Researcher: The target is an aldehyde-activating protein from Parvibaculum, possibly a single domain of it. Its sequence is: MADLPIEGGCLCGAIRYELTEAPLHSTICHCRMCQQAAGAAVVPWVTVKIEAFRVTKGELKDYRSSPPASRGFCGNCGTQISFWHEARGEEIDVTLASLDDQDAFPPTRQIFTESRPAYMKGFDADLPGME

The binder is a nanobody, numbered sequentially rather than by an antibody scheme. It starts as: QVQLVESGGGLVQPGGSLRLSCVASGFTVSDYYMNWFRQAPGKEREFVAGVYGRDGSTYYADSVKGRFTVSRDDAKNTVYLQMNSLKPEDTGVYYCKRLDFKRIEVLWGQGTQVTVSS

Folding the sequences together gives this model.
Amino acid sequence: MADLPIEGGCLCGAIRYELTEAPLHSTICHCRMCQQAAGAAVVPWVTVKIEAFRVTKGELKDYRSSPPASRGFCGNCGTQISFWHEARGEEIDVTLASLDDQDAFPPTRQIFTESRPAYMKGFDADLPGME
Amino acid sequence: QVQLVESGGGLVQPGGSLRLSCVASGFTVSDYYMNWFRQAPGKEREFVAGVYGRDGSTYYADSVKGRFTVSRDDAKNTVYLQMNSLKPEDTGVYYCKRLDFKRIEVLWGQGTQVTVSS
């Protein structure tokens, strides 16, 4: 049982945030946009209701990565923090690795595995795919 | 003070049209993501349409594509929703929403009722 609020932030400390509710989902994303945005082979996300996410220090920079999607990040150090899509407008995704305790919500599923690079085959084979 | 005020709702027959307005005070609509949501009785709010203020790009729920058009008048600081070919399933309270992605802050209007009935 996780203590609330759940806290996180960017590498340099300029951005701090809280989650005031437990995540609805914890998911590994393999999609190409997440890979490129984070410079990483995968990005684990937790999903919360948008009203449960509060920035407590600093301000996110916003990049519109596609029509209806927005990615929030630290303008000083580049840490990717949030992903929001208008069609899922009551939810927001937060990078698991930006939580202070990223082991609190281990991923239970993965998505867009068709975009997994060949060098990543075999990682997280025990997680069910969500298509 | 910061607020959103919706207007333009009403009773309309199937196939009819309405134009909703969302007048913003205390901030500039072109600086934010401005969305329309709706809520039918006993259901969750659902996304309808949105416009991003910087570049004016728009996005629509599949259920309203081709029938609804979202637009913005920067001189009047107002967001519009033109609703054509209305159906009974479009009935609900329509809300204007501002999303500030710098701090992940949401502002809702009080809503305007749209009723599509013969």

Where does it sit?

Modeller: On a patch made mostly of strands and loops. The target offers hydrophobic Ile50, Phe53, Leu60 and Trp84, acidic Glu59, Asp62, Glu86 and Glu90, and a loop carrying Arg64, Pro67 and Pro68. All structures and binding outcomes here are computed predictions, not assay results.

Researcher: What happens with the binder mutations Y52F, D55S, K97V and F101Y?

Modeller: In CDR2, Tyr52 rests against target Arg64, which Asp55 only grazes. In CDR3, Lys97 hydrogen-bonds to the target's Gly89 backbone, and Phe101 lies against target Asp62, Ser70 and Trp84. The step is expected to reduce affinity greatly, so the starting design remains the incumbent, our running best. No reliable bound structure emerges to show which mutation is responsible.

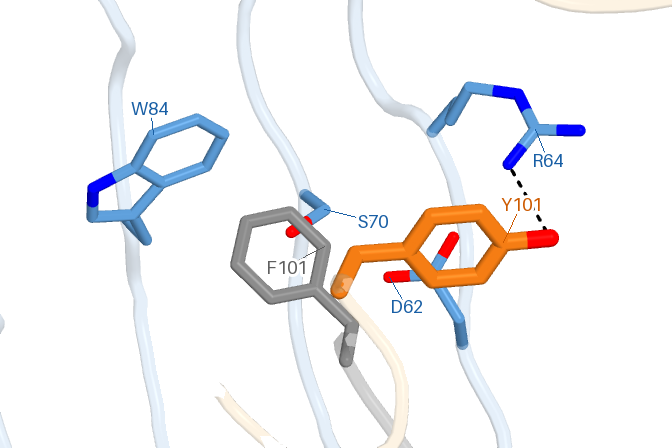
F101Y is shown near target Asp62, Ser70 and Trp84, with the old side chain gray, the new one orange and target residues blue. Throughout, dashed lines are the polar contacts of just the one model drawn; only those that persist from model to model count as bonds in the text.

Researcher: What about Y52G, K102T, R103I and I104A?

Modeller: Besides Tyr52, this alters a stretch of CDR3. Lys102 pairs backbones with target Leu60, Arg103 hydrogen-bonds to the backbone of target Val55 and Gly58, and Ile104 nestles among target Ile50, Phe53, Leu60 and Ile92. The variant heavily underperforms the incumbent in silico and cannot be placed with confidence. It may lose too much side-chain contact at once.

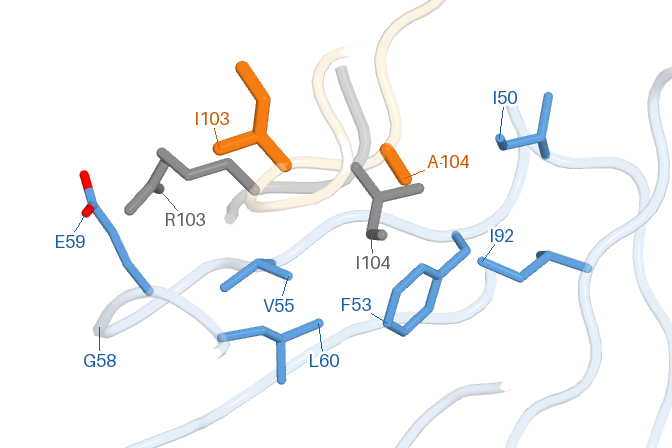
I104A and R103I are shown with target Ile50, Phe53, Val55 and Gly58.

Researcher: And Y33D, Y52W, D55T and Y59D?

Modeller: Tyr33, in CDR1, hydrogen-bonds to target Asp62 and touches Ser70 and Trp84. Binder Tyr59 meets target Pro68, His85 and Glu86, while positions 52 and 55 face target Arg64. A large reduction in affinity is expected, and the incumbent stays. The binding geometry is unresolved, but the new carboxylates could be repelled by target Asp62 and Glu86.

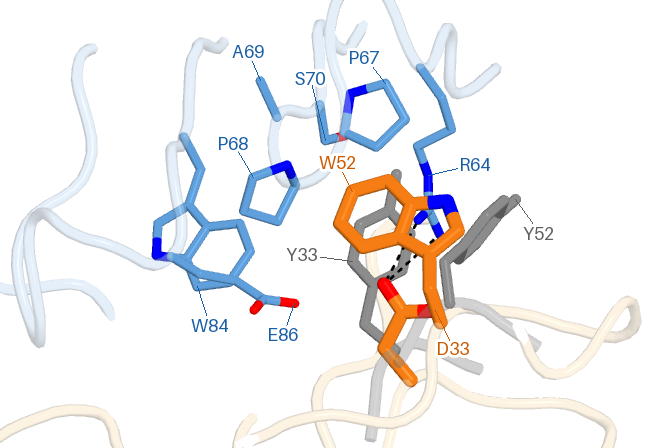
Y52W and Y33D appear beside target Arg64, Ser70, Trp84 and Glu86.

Researcher: How do S57D, F101Y, R103G and I104F fare?

Modeller: Ser57 only brushes target Arg64, whereas Phe101, Arg103 and Ile104 supply much of CDR3's contact. In silico this underperforms by a wide margin and is dropped. Without a dependable complex, I can only suggest that glycine forfeits arginine's hydrogen bonds or that phenylalanine crowds the hydrophobic pocket.

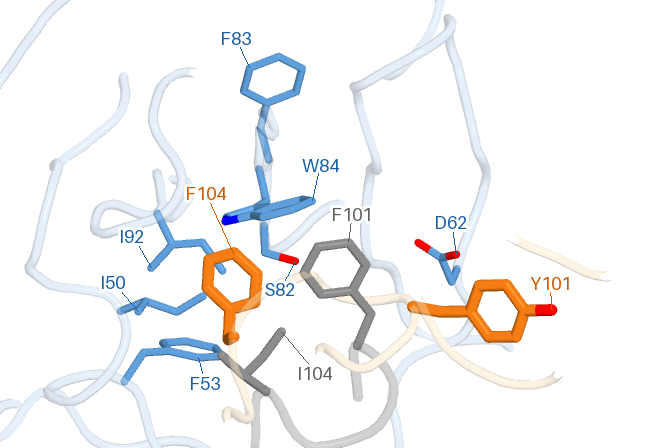
I104F and F101Y are laid onto the earlier design's pose, near target Ile50, Phe53, Asp62 and Trp84.

Researcher: What do Y33R and L99F do?

Modeller: Tyr33 has its hydrogen bond to target Asp62, and Leu99, in CDR3, touches target Ile50 and Trp84. The pair is expected to enhance affinity and gives a new incumbent. Arg33 forms a salt bridge with target Asp62 and hydrogen-bonds to the backbone of target Pro67 and Ala69, despite the nearby positive charge of target Arg64. Phe99 keeps leucine's partners and also reaches target Glu86. A long cation plausibly suits this acidic, carbonyl-lined spot, though either mutation could drive the gain.

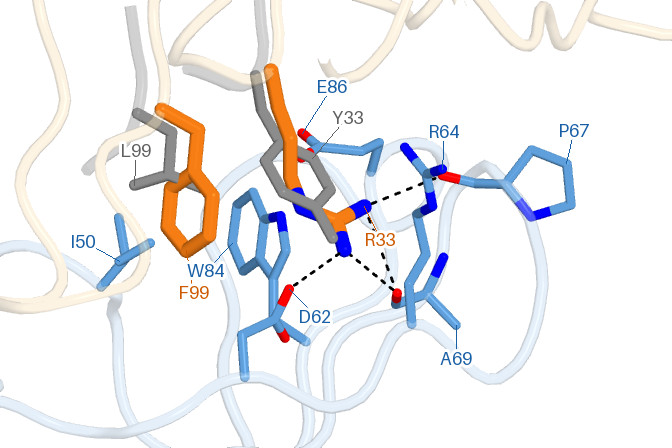
Y33R and L99F are shown among target Asp62, Pro67, Ala69, Trp84 and Glu86.

Researcher: From there, what about Y52D and Y59R?

Modeller: Tyr52 now lies against target Pro67, Pro68 and Glu86, with a backbone hydrogen bond to target Arg64. Tyr59 touches target Pro68 and His85. The variant underperforms in silico and is set aside. Asp52 forms a salt bridge with target Arg64, and Arg59 with target Glu86, but binder Arg33 and Asn35 lose hydrogen bonds. The new charge pairs may not repay those losses and the missing aromatic packing.

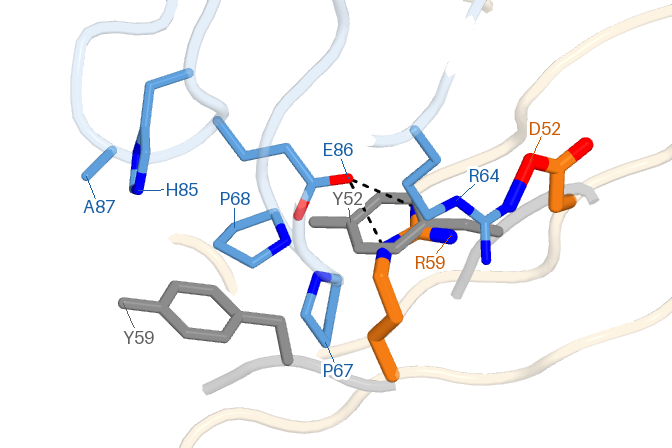
Y59R and Y52D appear with target Arg64, Pro67, Pro68 and Glu86.

Researcher: And Y52F with F101V?

Modeller: Tyr52 has those same loop contacts, and Phe101 now leans only on target Asp62. Predicted affinity is essentially unchanged, so the incumbent stands. Phe52 still meets target Pro67 and Glu86, and Val101 still reaches target Asp62. This suggests that neither the hydroxyl at 52 nor the ring at 101 is essential here.

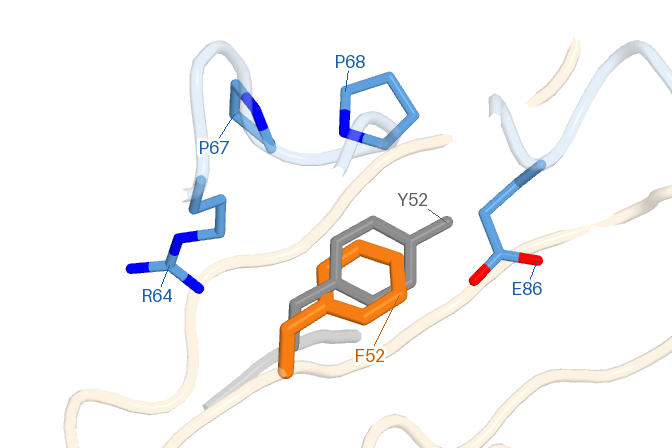
Y52F is shown beside target Arg64, Pro67, Pro68 and Glu86.

Researcher: What follows from Y52P and S57R?

Modeller: Tyr52 and Ser57 both touch target Pro67. Replacing them is expected to reduce affinity, and neither mutation is kept. Pro52 makes no lasting contact, while Arg57 lies against target Pro67 and the like-charged Arg64. Lost ring packing and charge repulsion are both plausible costs.

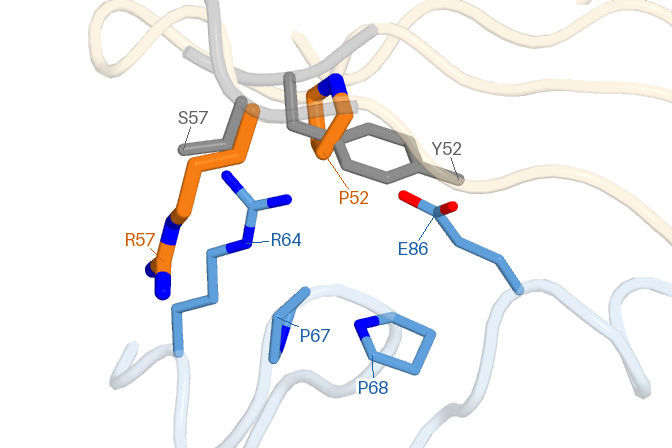
Y52P and S57R are drawn with target Arg64, Pro67 and Pro68.

Researcher: Suppose the step is Y52F, Y59L, F99Q and F101I?

Modeller: The tyrosines cover the target's prolines, Phe99 sits against target Ile50, Trp84 and Glu86, and Phe101 meets target Asp62. This severely underperforms the incumbent in silico, leaving no trustworthy placement. Since Y52F is tolerated alongside F101V, I suspect the loss of the other rings.

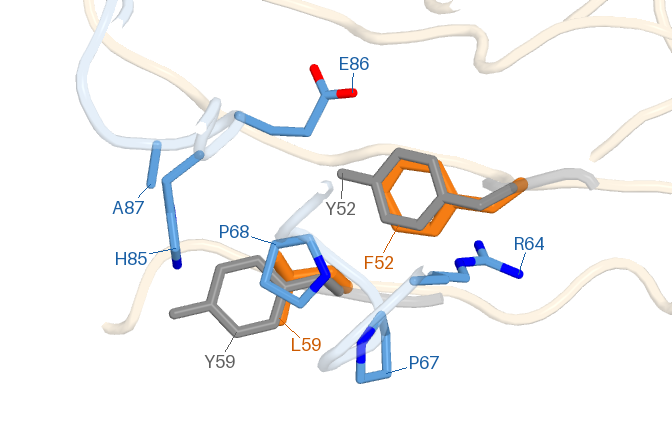
Y52F and Y59L appear near target Pro67, Pro68, His85 and Glu86.

Researcher: What about just F101M and K102Y?

Modeller: Phe101 touches target Asp62, and Lys102 lies along target Glu59 while pairing backbones with Leu60. The mutations are expected to reduce affinity sharply and are discarded. No clear complex explains why, though removing a positive charge beside target Glu59 could contribute.

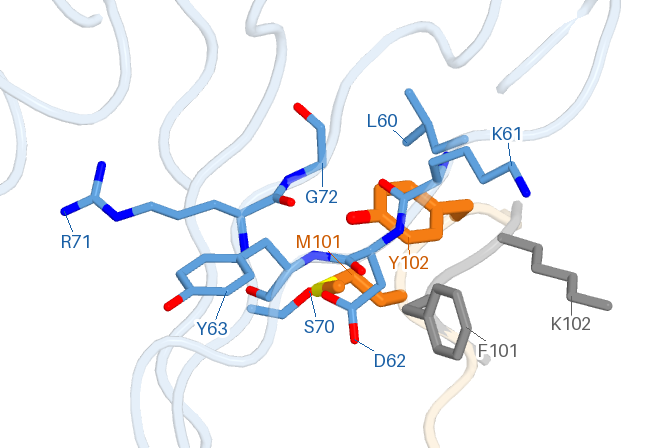
K102Y and F101M are overlaid on the earlier design's pose, near target Leu60, Lys61 and Asp62.

Researcher: And S57N, Y59G, F99K and R103T?

Modeller: Ser57 and Tyr59 contact the target's prolines, Phe99 its Ile50 and Trp84, and Arg103 its backbone at Val55 and Gly58. The variant falls far below the incumbent in silico, with its position uncertain. Lysine may be ill suited to a hydrophobic contact, and the mutations at 59 and 103 also remove interacting side chains.

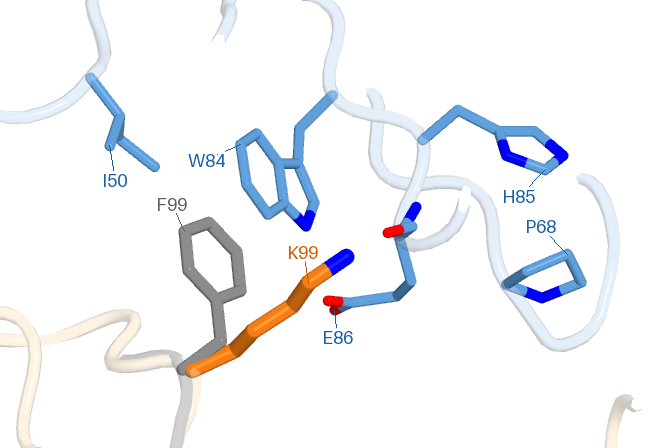
F99K is laid onto the earlier design's pose, beside target Ile50, Trp84 and Glu86.

Researcher: How about T58K, F99I, F101Q and K102R?

Modeller: Thr58 skims target Pro67, while Phe99, Phe101 and Lys102 face target Trp84, Asp62 and Glu59 respectively. This outperforms the incumbent in silico, and all four carry forward. Lys58 stays peripheral, Ile99 keeps only target Trp84, and Gln101 touches target Asp62 and Trp84. Arg102 preserves lysine's charge and contacts. Elsewhere, binder Arg33 gains a salt bridge with target Glu86, which may help, but no single mutation can be credited.

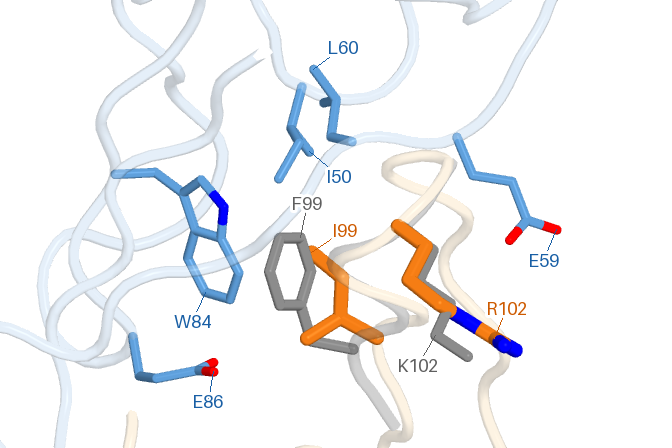
F99I and K102R are shown with target Ile50, Glu59, Leu60 and Trp84.

Researcher: What comes of I99F and I104A?

Modeller: Ile99 touches target Trp84, and Ile104 sits among target Ile50, Phe53, Leu60, Trp84 and Ile92. Enhanced affinity is expected, making this the incumbent. Phe99 regains target Glu86, Ala104 touches only target Phe53, and binder Lys97 gains a salt bridge with target Glu90. Shrinking one side chain might let CDR3 settle around the larger one, but the contacts do not clearly explain the gain.

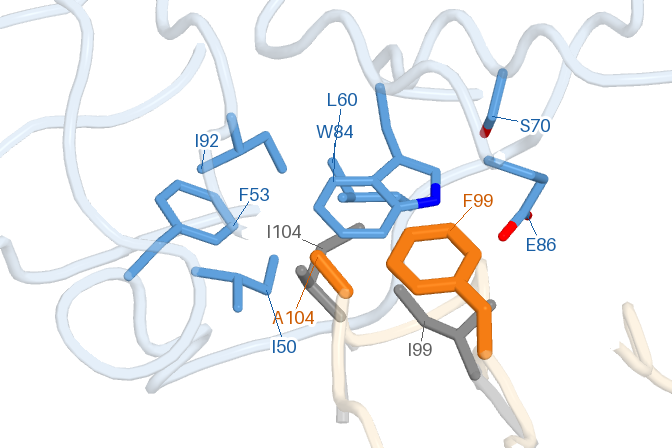
I104A and I99F appear among target Ile50, Phe53, Trp84 and Glu86.

Researcher: And Y32D, K58T, Q101F and E105T?

Modeller: Binder Tyr32 and Glu105 have no persistent contact, Lys58 grazes target Pro67, and Gln101 touches target Asp62. In silico the variant outperforms the incumbent and replaces it. Phe101 spans target Lys61 and Asp62, and binder Arg103 settles against target Val55 again, while the other mutated positions remain peripheral. Broader packing may help, although indirect effects cannot be excluded.

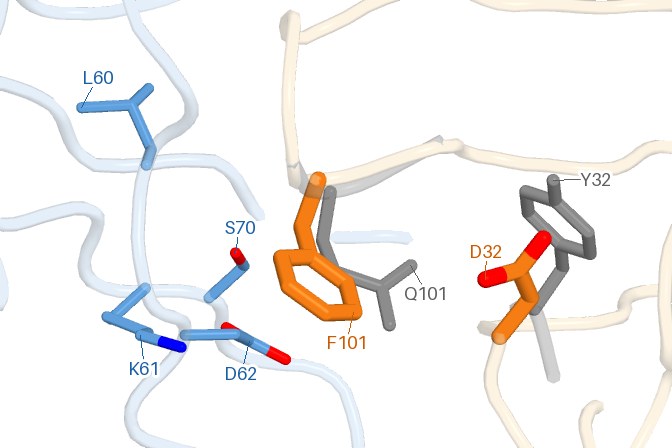
Q101F and Y32D are drawn with target Leu60, Lys61, Asp62 and Ser70.

Researcher: What happens with D32Y, R33Y, F99L and R103T?

Modeller: Asp32 has no steady partner, but Arg33 bridges target Asp62 and Glu86, Phe99 meets target Trp84 and Glu86, and Arg103 holds target Val55. Expected affinity is greatly reduced, so the incumbent stays. No convincing complex results, perhaps because both arginines' polar interactions go together.

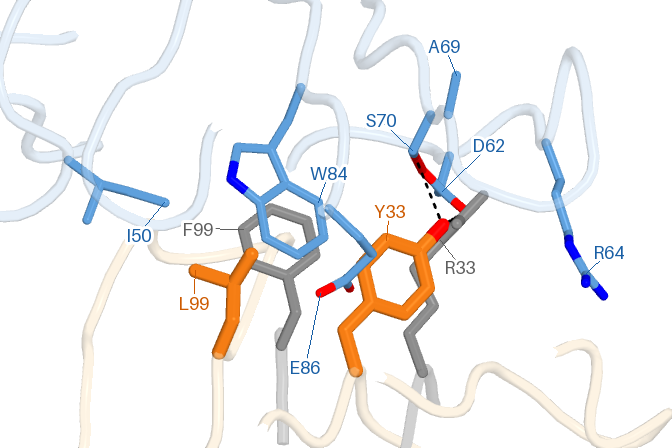
R33Y and F99L are shown near target Asp62, Trp84 and Glu86.

Researcher: What about R33Q, Y52A, R103K and V106F?

Modeller: Both arginines have the contacts just described, Tyr52 covers the target's prolines, and Val106 touches target Ile50 and Trp84. This strongly underperforms in silico and is not kept. The bound arrangement is uncertain. Glutamine cannot form arginine's salt bridges, but any of the four could contribute.

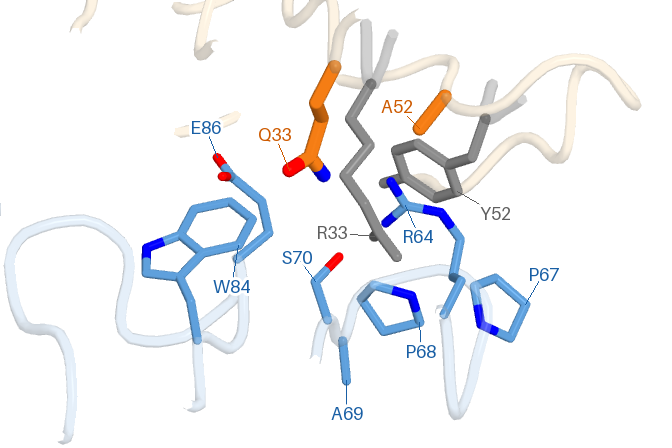
R33Q and Y52A appear beside target Pro67, Pro68, Ala69 and Glu86.

Researcher: And R33K with Y52R?

Modeller: Arg33 links the target's acids to its backbone at Pro67 and Ala69, and Tyr52 rests on target Pro67, Pro68 and Glu86. The pair is expected to reduce affinity steeply relative to the incumbent, and yields no reliable structure. Lysine keeps the charge but may miss arginine's branched hydrogen bonding, while Arg52 could be repelled by target Arg64.

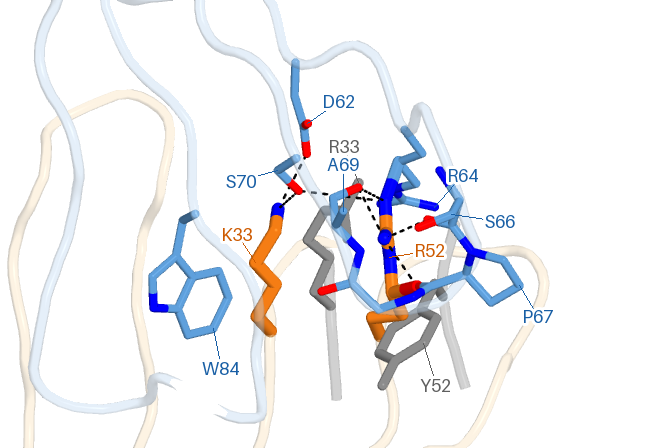
R33K and Y52R are drawn with target Asp62, Arg64, Pro67 and Ala69.

Researcher: How do D55Q, F99S, F101R and R102H fare?

Modeller: Asp55 now forms a salt bridge with target Arg64. Phe99 meets target Trp84 and Glu86, Phe101 meets target Lys61 and Asp62, and Arg102 pairs backbones with target Leu60. The variant underperforms by a large margin in silico and is dropped. Ser99 hydrogen-bonds to target Glu86, and Arg101 pairs with target Asp62 but approaches the like-charged Arg64. Gln55 and His102 lose steady contact, which probably helps outweigh the new polar bonds.

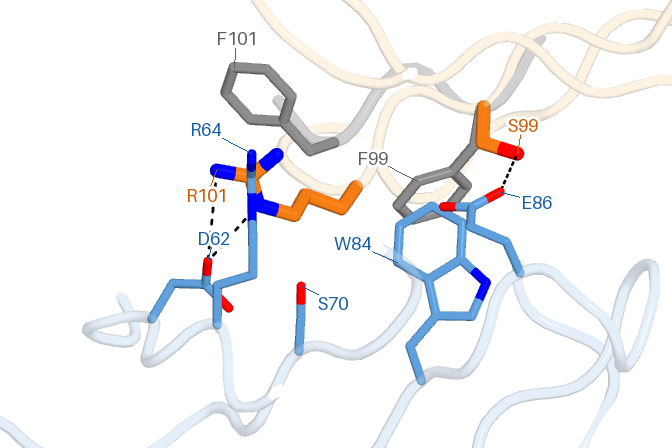
F101R and F99S are shown near target Asp62, Arg64, Trp84 and Glu86, with the old binder laid onto the new pose.

Researcher: Which design is best overall?

Modeller: The incumbent carrying Y32D, Y33R, L99F, K102R, I104A and E105T. It far outperforms the start in silico, with a confidently predicted interface. Its sequence is: QVQLVESGGGLVQPGGSLRLSCVASGFTVSDDRMNWFRQAPGKEREFVAGVYGRDGSTYYADSVKGRFTVSRDDAKNTVYLQMNSLKPEDTGVYYCKRFDFRRATVLWGQGTQVTVSS

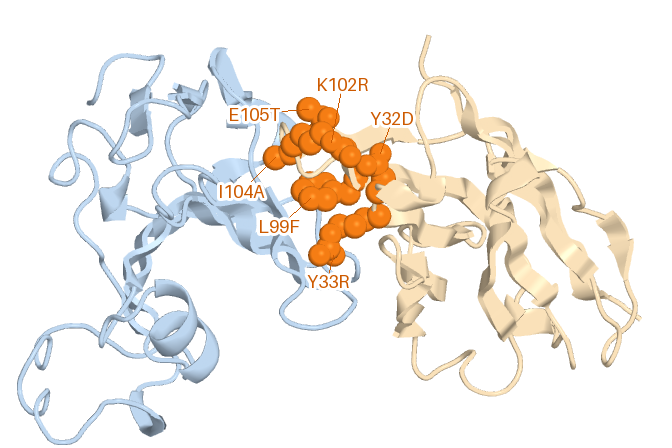
The whole final complex shows the target in pale blue and the binder in pale orange, with side chains that differ from the start as orange spheres.

Researcher: So what does this target want from a binder?

Modeller: The predictions favor arginine at binder position 33, reaching target Asp62, Glu86 and the loop backbone. They favor aromatic rings at 52 and 59 against the target's prolines, and a hydrophobic residue at 99 against its Trp84. Along CDR3, they favor a positive residue at 102 beside target Glu59, with its backbone paired to target Leu60, and arginine at 103 by target Val55. Binder Asp55 and Lys97 complement target Arg64 and Glu90. Position 101 accepts several side chains, and 104 can be small, at least alongside Phe99.

They disfavor designs that strip the CDR2 rings, put polar residues at 99, replace Arg33 or remove the positive charges at 102 and 103, and an added salt bridge need not repay lost packing. Because every step combines mutations, these preferences remain inferences.